Target, a DUF3892 domain-containing protein from Nitrososphaerota (possibly one domain of it): MTKWADFLISAVRYSPDRKHIEEMKQHEDNEGIPGNESVVNRQTVADGVKKGKTYMTVFSSGTNWRIGSRVRRFIVDGNYYLRVDKNKVDRDNLGTLPEF

Starting binder, a nanobody numbered sequentially along its chain: QVQLQESGGGLVQAGGSLRLSCAASGRTDSINAVGWFRQAPGTEREFVAAIYWSSGSTYYADSVKGRFTISIDKAKNTVYLQMNSLKPEDTAVYYCAALLKGATGGEYNYWGQGTQVTVSS

The site lay mainly on target loops, around Pro16 to Arg18 and Arg91 to Glu99. Binder Phe47 and Tyr59 rested against target Pro16, while the binder's CDR3 loop reached both stretches, with its Glu107 forming a salt bridge to target Arg91. All structures and outcomes here came from computer prediction, not from measurement.

## Trial 1: A50W, A103R, G106D, Y108F

Binder Ala50 grazed target Pro16, and the backbones of Ala103 and Gly106 hydrogen-bonded to target Glu99 and Arg18, respectively. Binder Tyr108 lay against Arg18 and hydrogen-bonded to the Pro16 backbone. With all four changed, the variant came out behind the start in the prediction. It could not be placed reliably on the target, and no single change could be blamed.

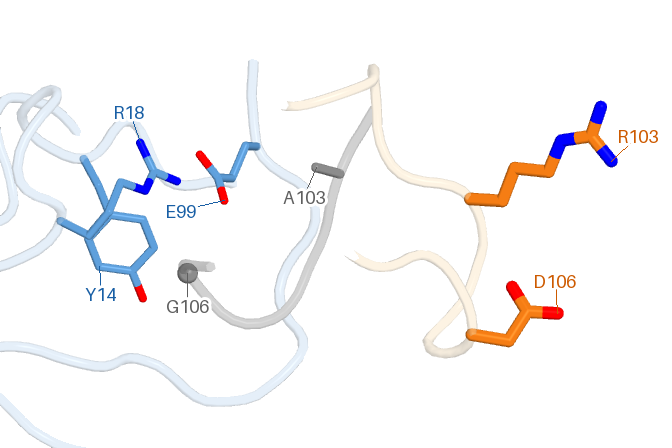
G106D and A103R, overlaid on the earlier pose near target Tyr14, Arg18 and Glu99, with old side chains gray, new ones orange and target residues blue. Dashes in these pictures mark polar contacts in a single prediction; only those that persist from model to model count as bonds in the text.

## Trial 2: A50V, Y59W, G102Y, G106L

Binder Ala50 and Tyr59 met target Pro16, Gly102 brushed target Glu99, and Gly106 bonded to target Arg18. The prediction put this set behind, with its position uncertain. Every replacement added bulk, so crowding was one possible cause.

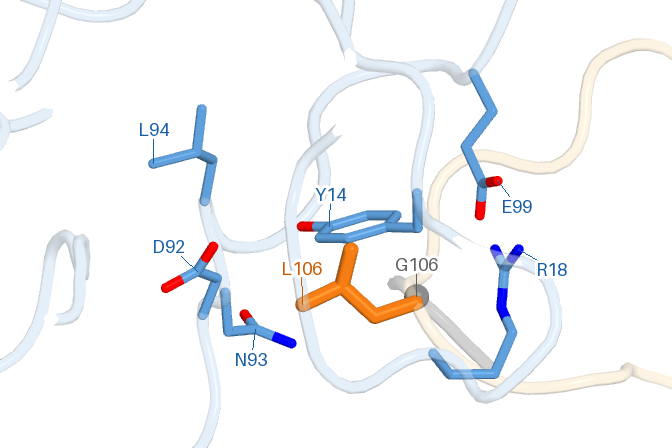
G106L, overlaid on the earlier pose near target Tyr14, Arg18, Asn93 and Glu99.

## Trial 3: Y52Q

Binder Tyr52, in CDR2, made only glancing contact with target Tyr14 and Pro16. Glutamine came out behind and left the binding mode unresolved. Such light contacts did not explain the loss, though the flexible amide may have been a poor substitute for a rigid phenol.

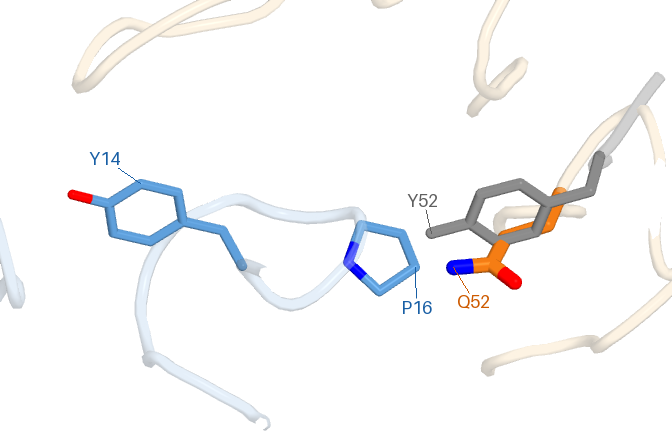
Y52Q beside target Tyr14 and Pro16.

## Trial 4: L99A

Binder Leu99 packed against target Arg18. Shortening it to alanine put the design behind, without a dependable placement. Arginine has a hydrocarbon stem beneath its charged tip, which leucine could probably cover and a methyl group could not.

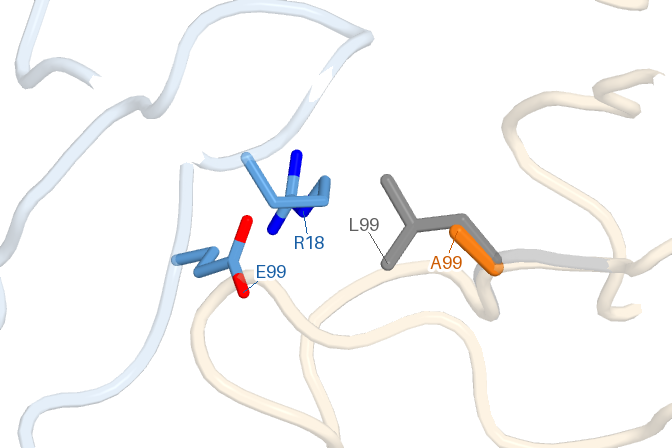
L99A, overlaid on the earlier pose near target Arg18 and Glu99.

## Trial 5: G102S

Binder Gly102 lay just within reach of target Glu99. The serine variant fell behind in the prediction, and its docking was uncertain. Glycine permits backbone angles that other residues resist, and CDR3 may have needed that freedom.

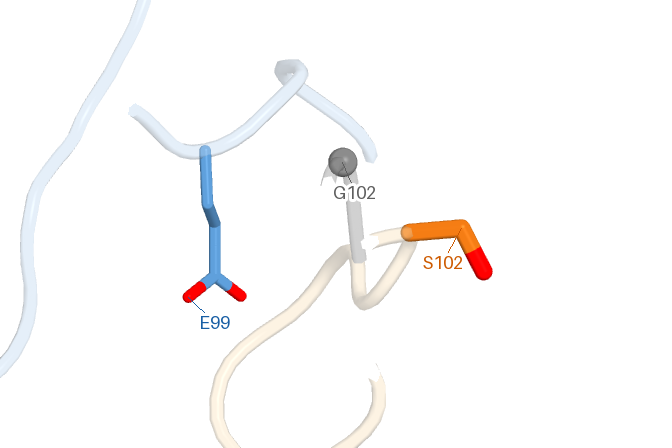
G102S beside target Glu99.

## Trial 6: T104R

Binder Thr104 sat against target Thr96, Leu97 and Pro98. Arginine came out ahead, and the change was carried forward. It gave up the Leu97 contact but still packed on Thr96 and Pro98, adding a hydrogen bond to the Thr96 backbone. A long side chain ending in hydrogen-bond donors plausibly suited a loop offering both nonpolar surface and backbone oxygens.

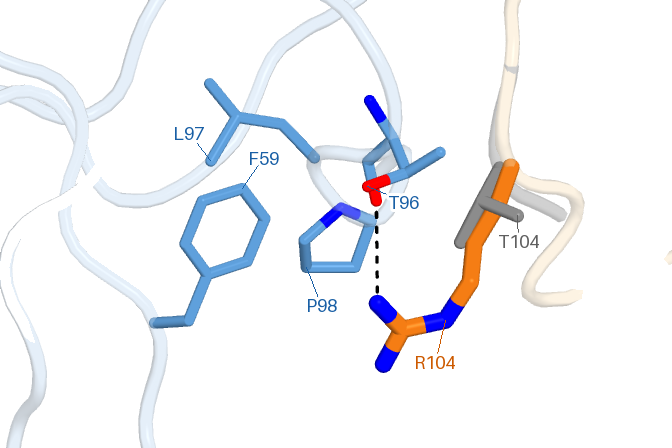
T104R among target Phe59, Thr96, Leu97 and Pro98.

## Trial 7: Y108H

Binder Tyr108 joined a hydrogen bond to the target Pro16 backbone with packing on target Arg18. Histidine came out far behind the best design so far, and no trustworthy arrangement emerged. The smaller ring probably could not reach the backbone while also covering the arginine.

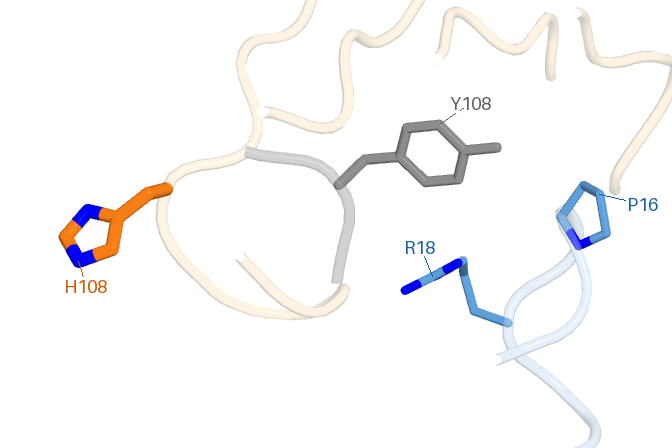
Y108H, overlaid on the earlier pose near target Pro16 and Arg18.

## Trial 8: Y52N, Y59L, L99Y, R104H

Binder Tyr52 skimmed target Tyr14 and Pro16, Tyr59 packed on Pro16, Leu99 covered target Arg18, and Arg104 held target Thr96 and Pro98. Changing them together left the variant far behind, with no reliable pose. Both target loops lost their usual partners at once, so the cause could not be isolated.

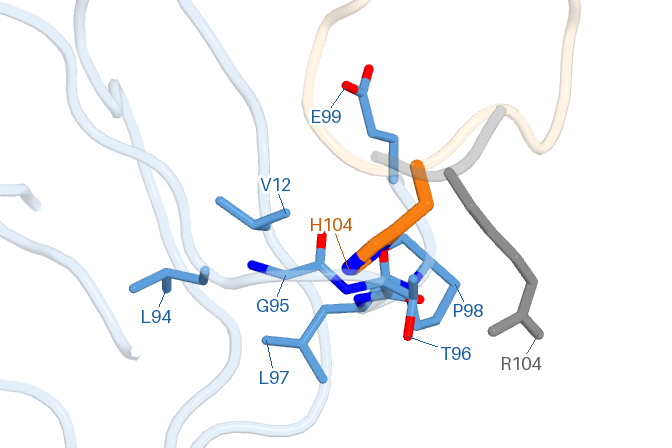
R104H, overlaid on the earlier pose along target Leu94 to Glu99.

## Trial 9: L99D

This change put a negative charge in place of binder Leu99, which leaned on target Arg18. In the prediction it finished far behind, and the complex was poorly defined. Although aspartate can pair with arginine, the result suggested that nonpolar cover mattered more here than opposite charge.

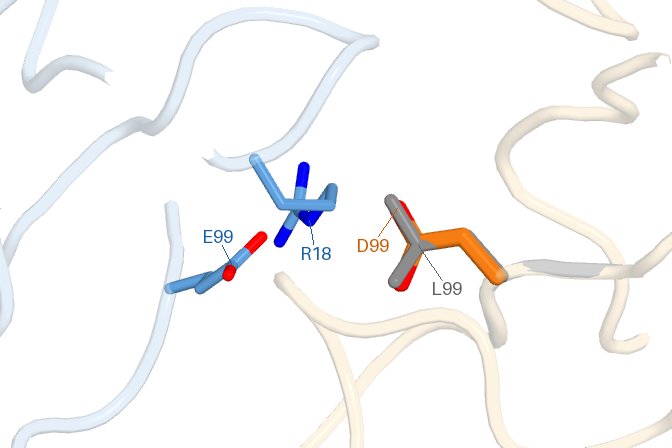
L99D, overlaid on the earlier pose near target Arg18 and Glu99.

## Trial 10: R104H

Binder Arg104, which bonded to the target Thr96 backbone and lay along Thr96 and Pro98, was now changed alone. Histidine came out far behind and could not be docked with confidence. Its stiff ring may have offered neither arginine's reach nor threonine's compact fit. This change could by itself have accounted for trial 8.

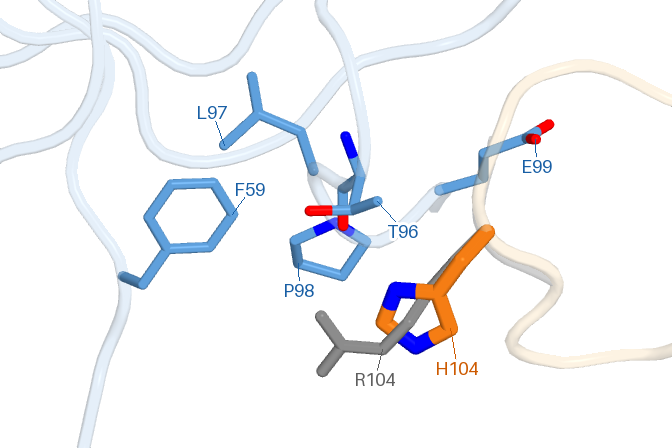
R104H near target Phe59 and Thr96 to Glu99.

## Trial 11: A33L

Binder Ala33, in CDR1, had no consistent contact with the target. With leucine the design came out ahead and became the best design so far. Leu33 packed on target Pro16, and binder Gly102 gained a backbone-to-backbone hydrogen bond with target Glu99. The longer side chain likely filled space beside the nonpolar proline ring.

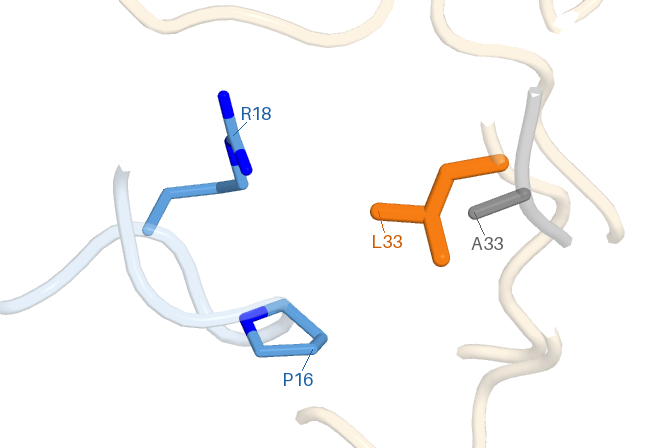
A33L near target Pro16 and Arg18.

## Trial 12: L100A

Binder Leu100 made no lasting contact with the target. Alanine came out about level and was not kept. It too stayed clear of the target, suggesting that this side chain mattered much less than neighboring Leu99.

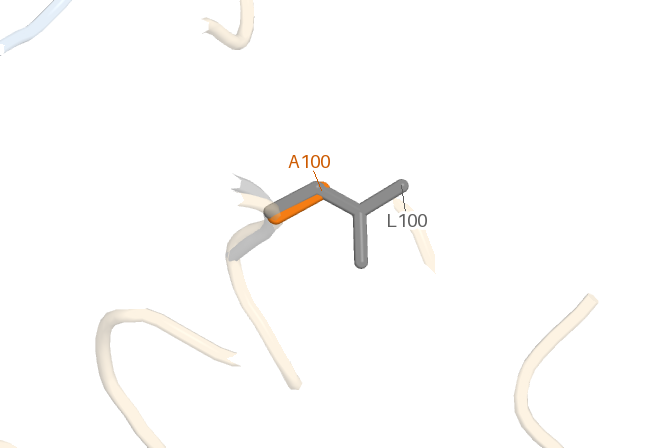
L100A, with no target residue close enough to be drawn.

## Trial 13: L99N

Binder Leu99, the partner of target Arg18, was exchanged for a polar residue of similar size. The prediction placed asparagine far behind. Asn99 hydrogen-bonded to target Glu99 instead of packing on Arg18, and binder Arg104 picked up target Leu97. However, binder Gly102 lost its backbone bond to Glu99, and Gly105 lost those to target Asn93 and Gly95. Leucine's packing apparently helped keep the rest of CDR3 aligned.

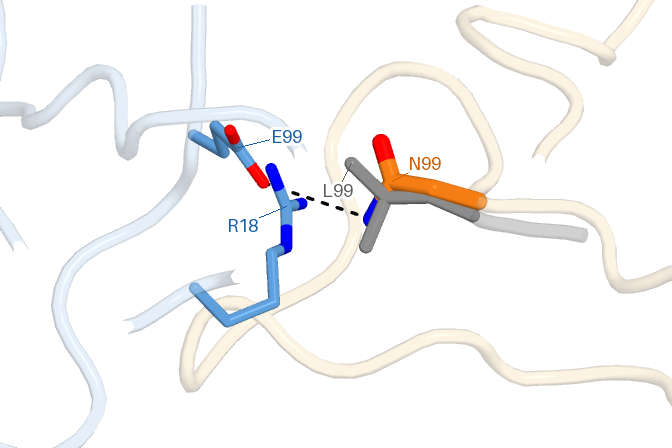
L99N between target Arg18 and Glu99.

## Trial 14: G56V

Binder Gly56, in CDR2, stood apart from the target. Valine came out neither ahead nor behind to any clear degree and was not adopted. It formed no steady contact, which probably explained the indifference.

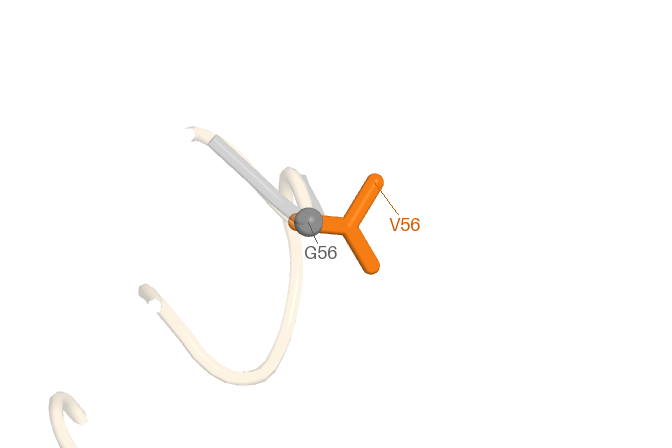
G56V, with no target residue near enough to appear.

## Trial 15: N32S, A103S, R104T, N109H

Binder Asn32 grazed target Phe100, Ala103 bonded to the target Glu99 backbone, Arg104 held target Thr96 and Pro98, and Asn109 had no regular partner. The combination came out behind.

Ser103 kept the backbone bond, while Ser32 and His109 made no steady contact. Thr104 packed on target Thr96, Leu97 and Pro98 without arginine's hydrogen bond. Also lost were binder Ala50's contact with target Pro16, Leu99's with Arg18, and Gly102's bond to Glu99. Undoing T104R probably contributed, though the other changes may have too.

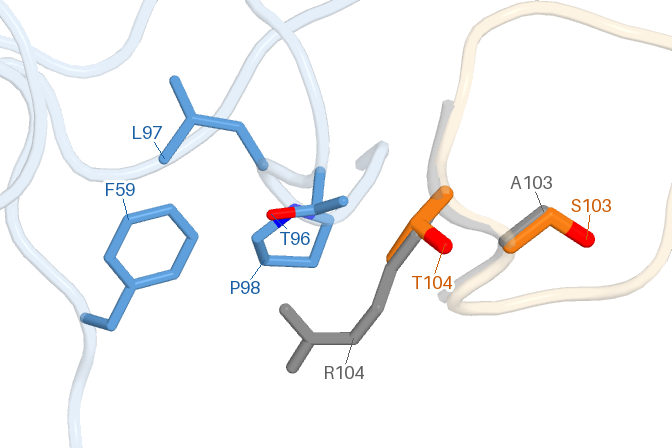
R104T and A103S near target Phe59, Thr96, Leu97 and Pro98.

## Trial 16: L33E, Y52R, L99S, G102P

Binder Leu33 packed on target Pro16, and Tyr52 lightly met target Arg13, Tyr14, Pro16 and Glu22. Binder Leu99 covered target Arg18, and Gly102 bonded to the target Glu99 backbone. This variant ended far behind, its placement unresolved. Polar groups had replaced nonpolar packing, and proline restricted the loop; either could have been responsible.

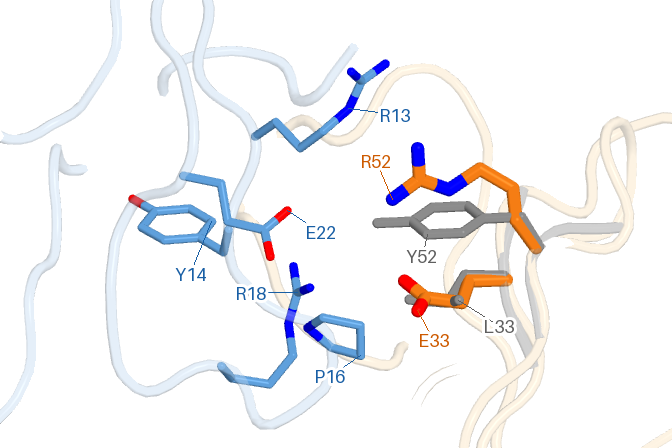
Y52R and L33E, overlaid on the earlier pose near target Arg13, Tyr14, Pro16, Arg18 and Glu22.

## Trial 17: N32Y, L33F, L99T, G106R

Binder Asn32 brushed target Phe100, Leu33 rested on target Pro16, and Leu99 and Gly106 both engaged target Arg18. The prediction left this set far behind, with no convincing complex. Losing Leu99 or bringing another positive charge near Arg18 may have hurt, but neither effect was separated from the added rings.

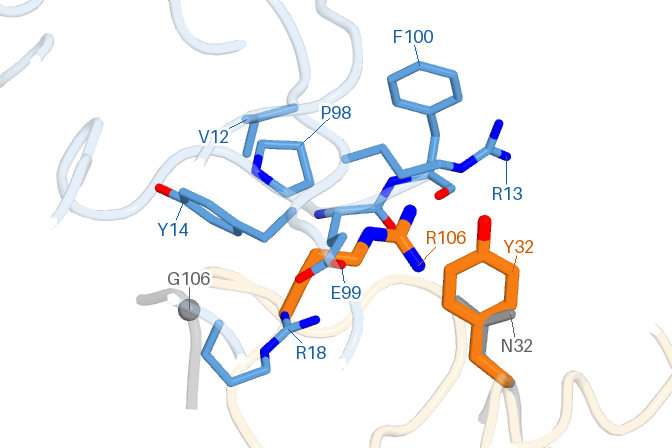
G106R and N32Y, overlaid on the earlier pose near target Tyr14, Arg18, Glu99 and Phe100.

## Trial 18: N32S, V34M, W53T, G56V

Binder Asn32 just reached target Phe100, whereas Val34, Trp53 and Gly56 had no steady contacts. Together these changes came out ahead, and all were carried forward. None of the new residues touched the target consistently, so contacts did not explain the gain. An effect on the shape of CDR1 or CDR2 was possible, but no single change could be credited.

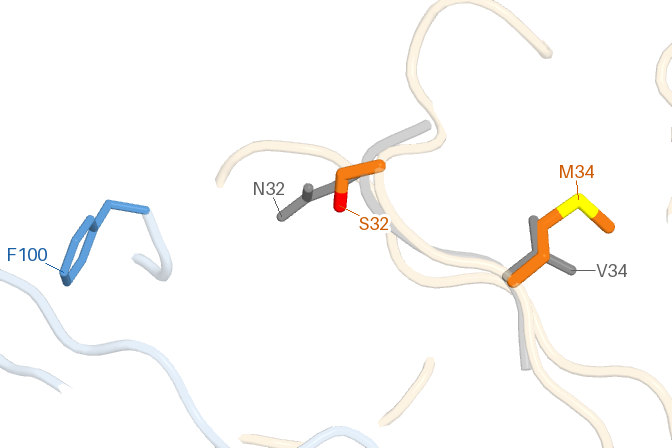
N32S and V34M, with target Phe100.

## Trial 19: Y52F

Binder Tyr52 lightly touched target Arg13, Tyr14, Pro16 and Glu22. Removing its hydroxyl put the design behind in the prediction. Phe52 packed on Pro16, but binder Tyr108 lost its own packing there. Since glutamine had also trailed, the position seemed to favor a ring and a polar tip together.

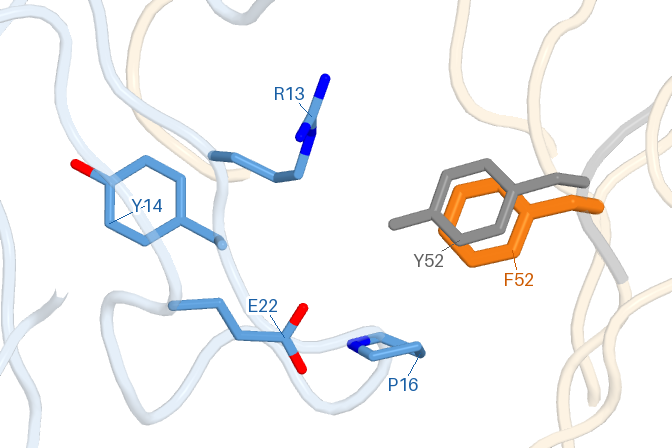
Y52F near target Arg13, Tyr14, Pro16 and Glu22.

## The resulting design

The best design overall came from trial 18 and carried N32S, A33L, V34M, W53T, G56V and T104R. It came out far ahead of the start in the prediction, with a confidently modelled interface.

Its sequence: QVQLQESGGGLVQAGGSLRLSCAASGRTDSISLMGWFRQAPGTEREFVAAIYTSSVSTYYADSVKGRFTISIDKAKNTVYLQMNSLKPEDTAVYYCAALLKGARGGEYNYWGQGTQVTVSS

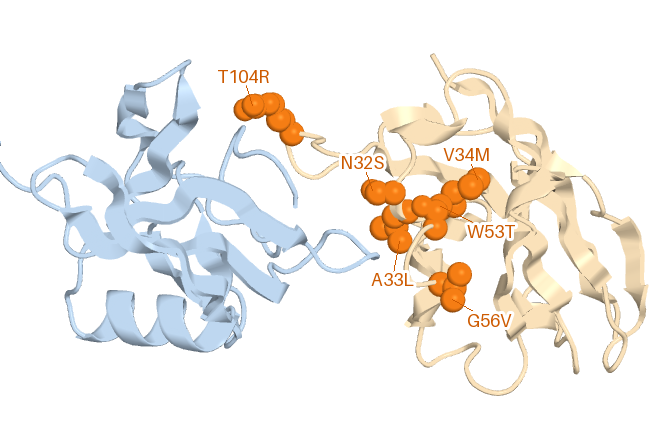
The whole final complex, with the target pale blue, the binder pale orange and side chains that differ from the start as orange spheres.

## What the target asked of a binder

The predictions favored nonpolar and aromatic cover for target Pro16, supplied by binder Leu33, Phe47 and Tyr59. Target Arg18 was best served by leucine at binder position 99 and tyrosine at 108, which also bonded to the Pro16 backbone. Along the other target loop, they favored a long hydrogen-bond donor, binder Arg104, against Thr96 and Pro98. Binder Glu107's salt bridge to target Arg91 persisted, though it was never tested, as did backbone bonds from binder Ala103, Gly105 and Gly106 to target Glu99, Asn93 and Arg18, respectively.

The predictions argued against small or polar residues at binder position 99, histidine at 104 or 108, and replacing Tyr52 or Gly102, however light their contacts looked. Larger residues at Gly106 also fared poorly, though only ever alongside other changes. Binder positions 56 and 100, off the interface, tolerated the changes tried.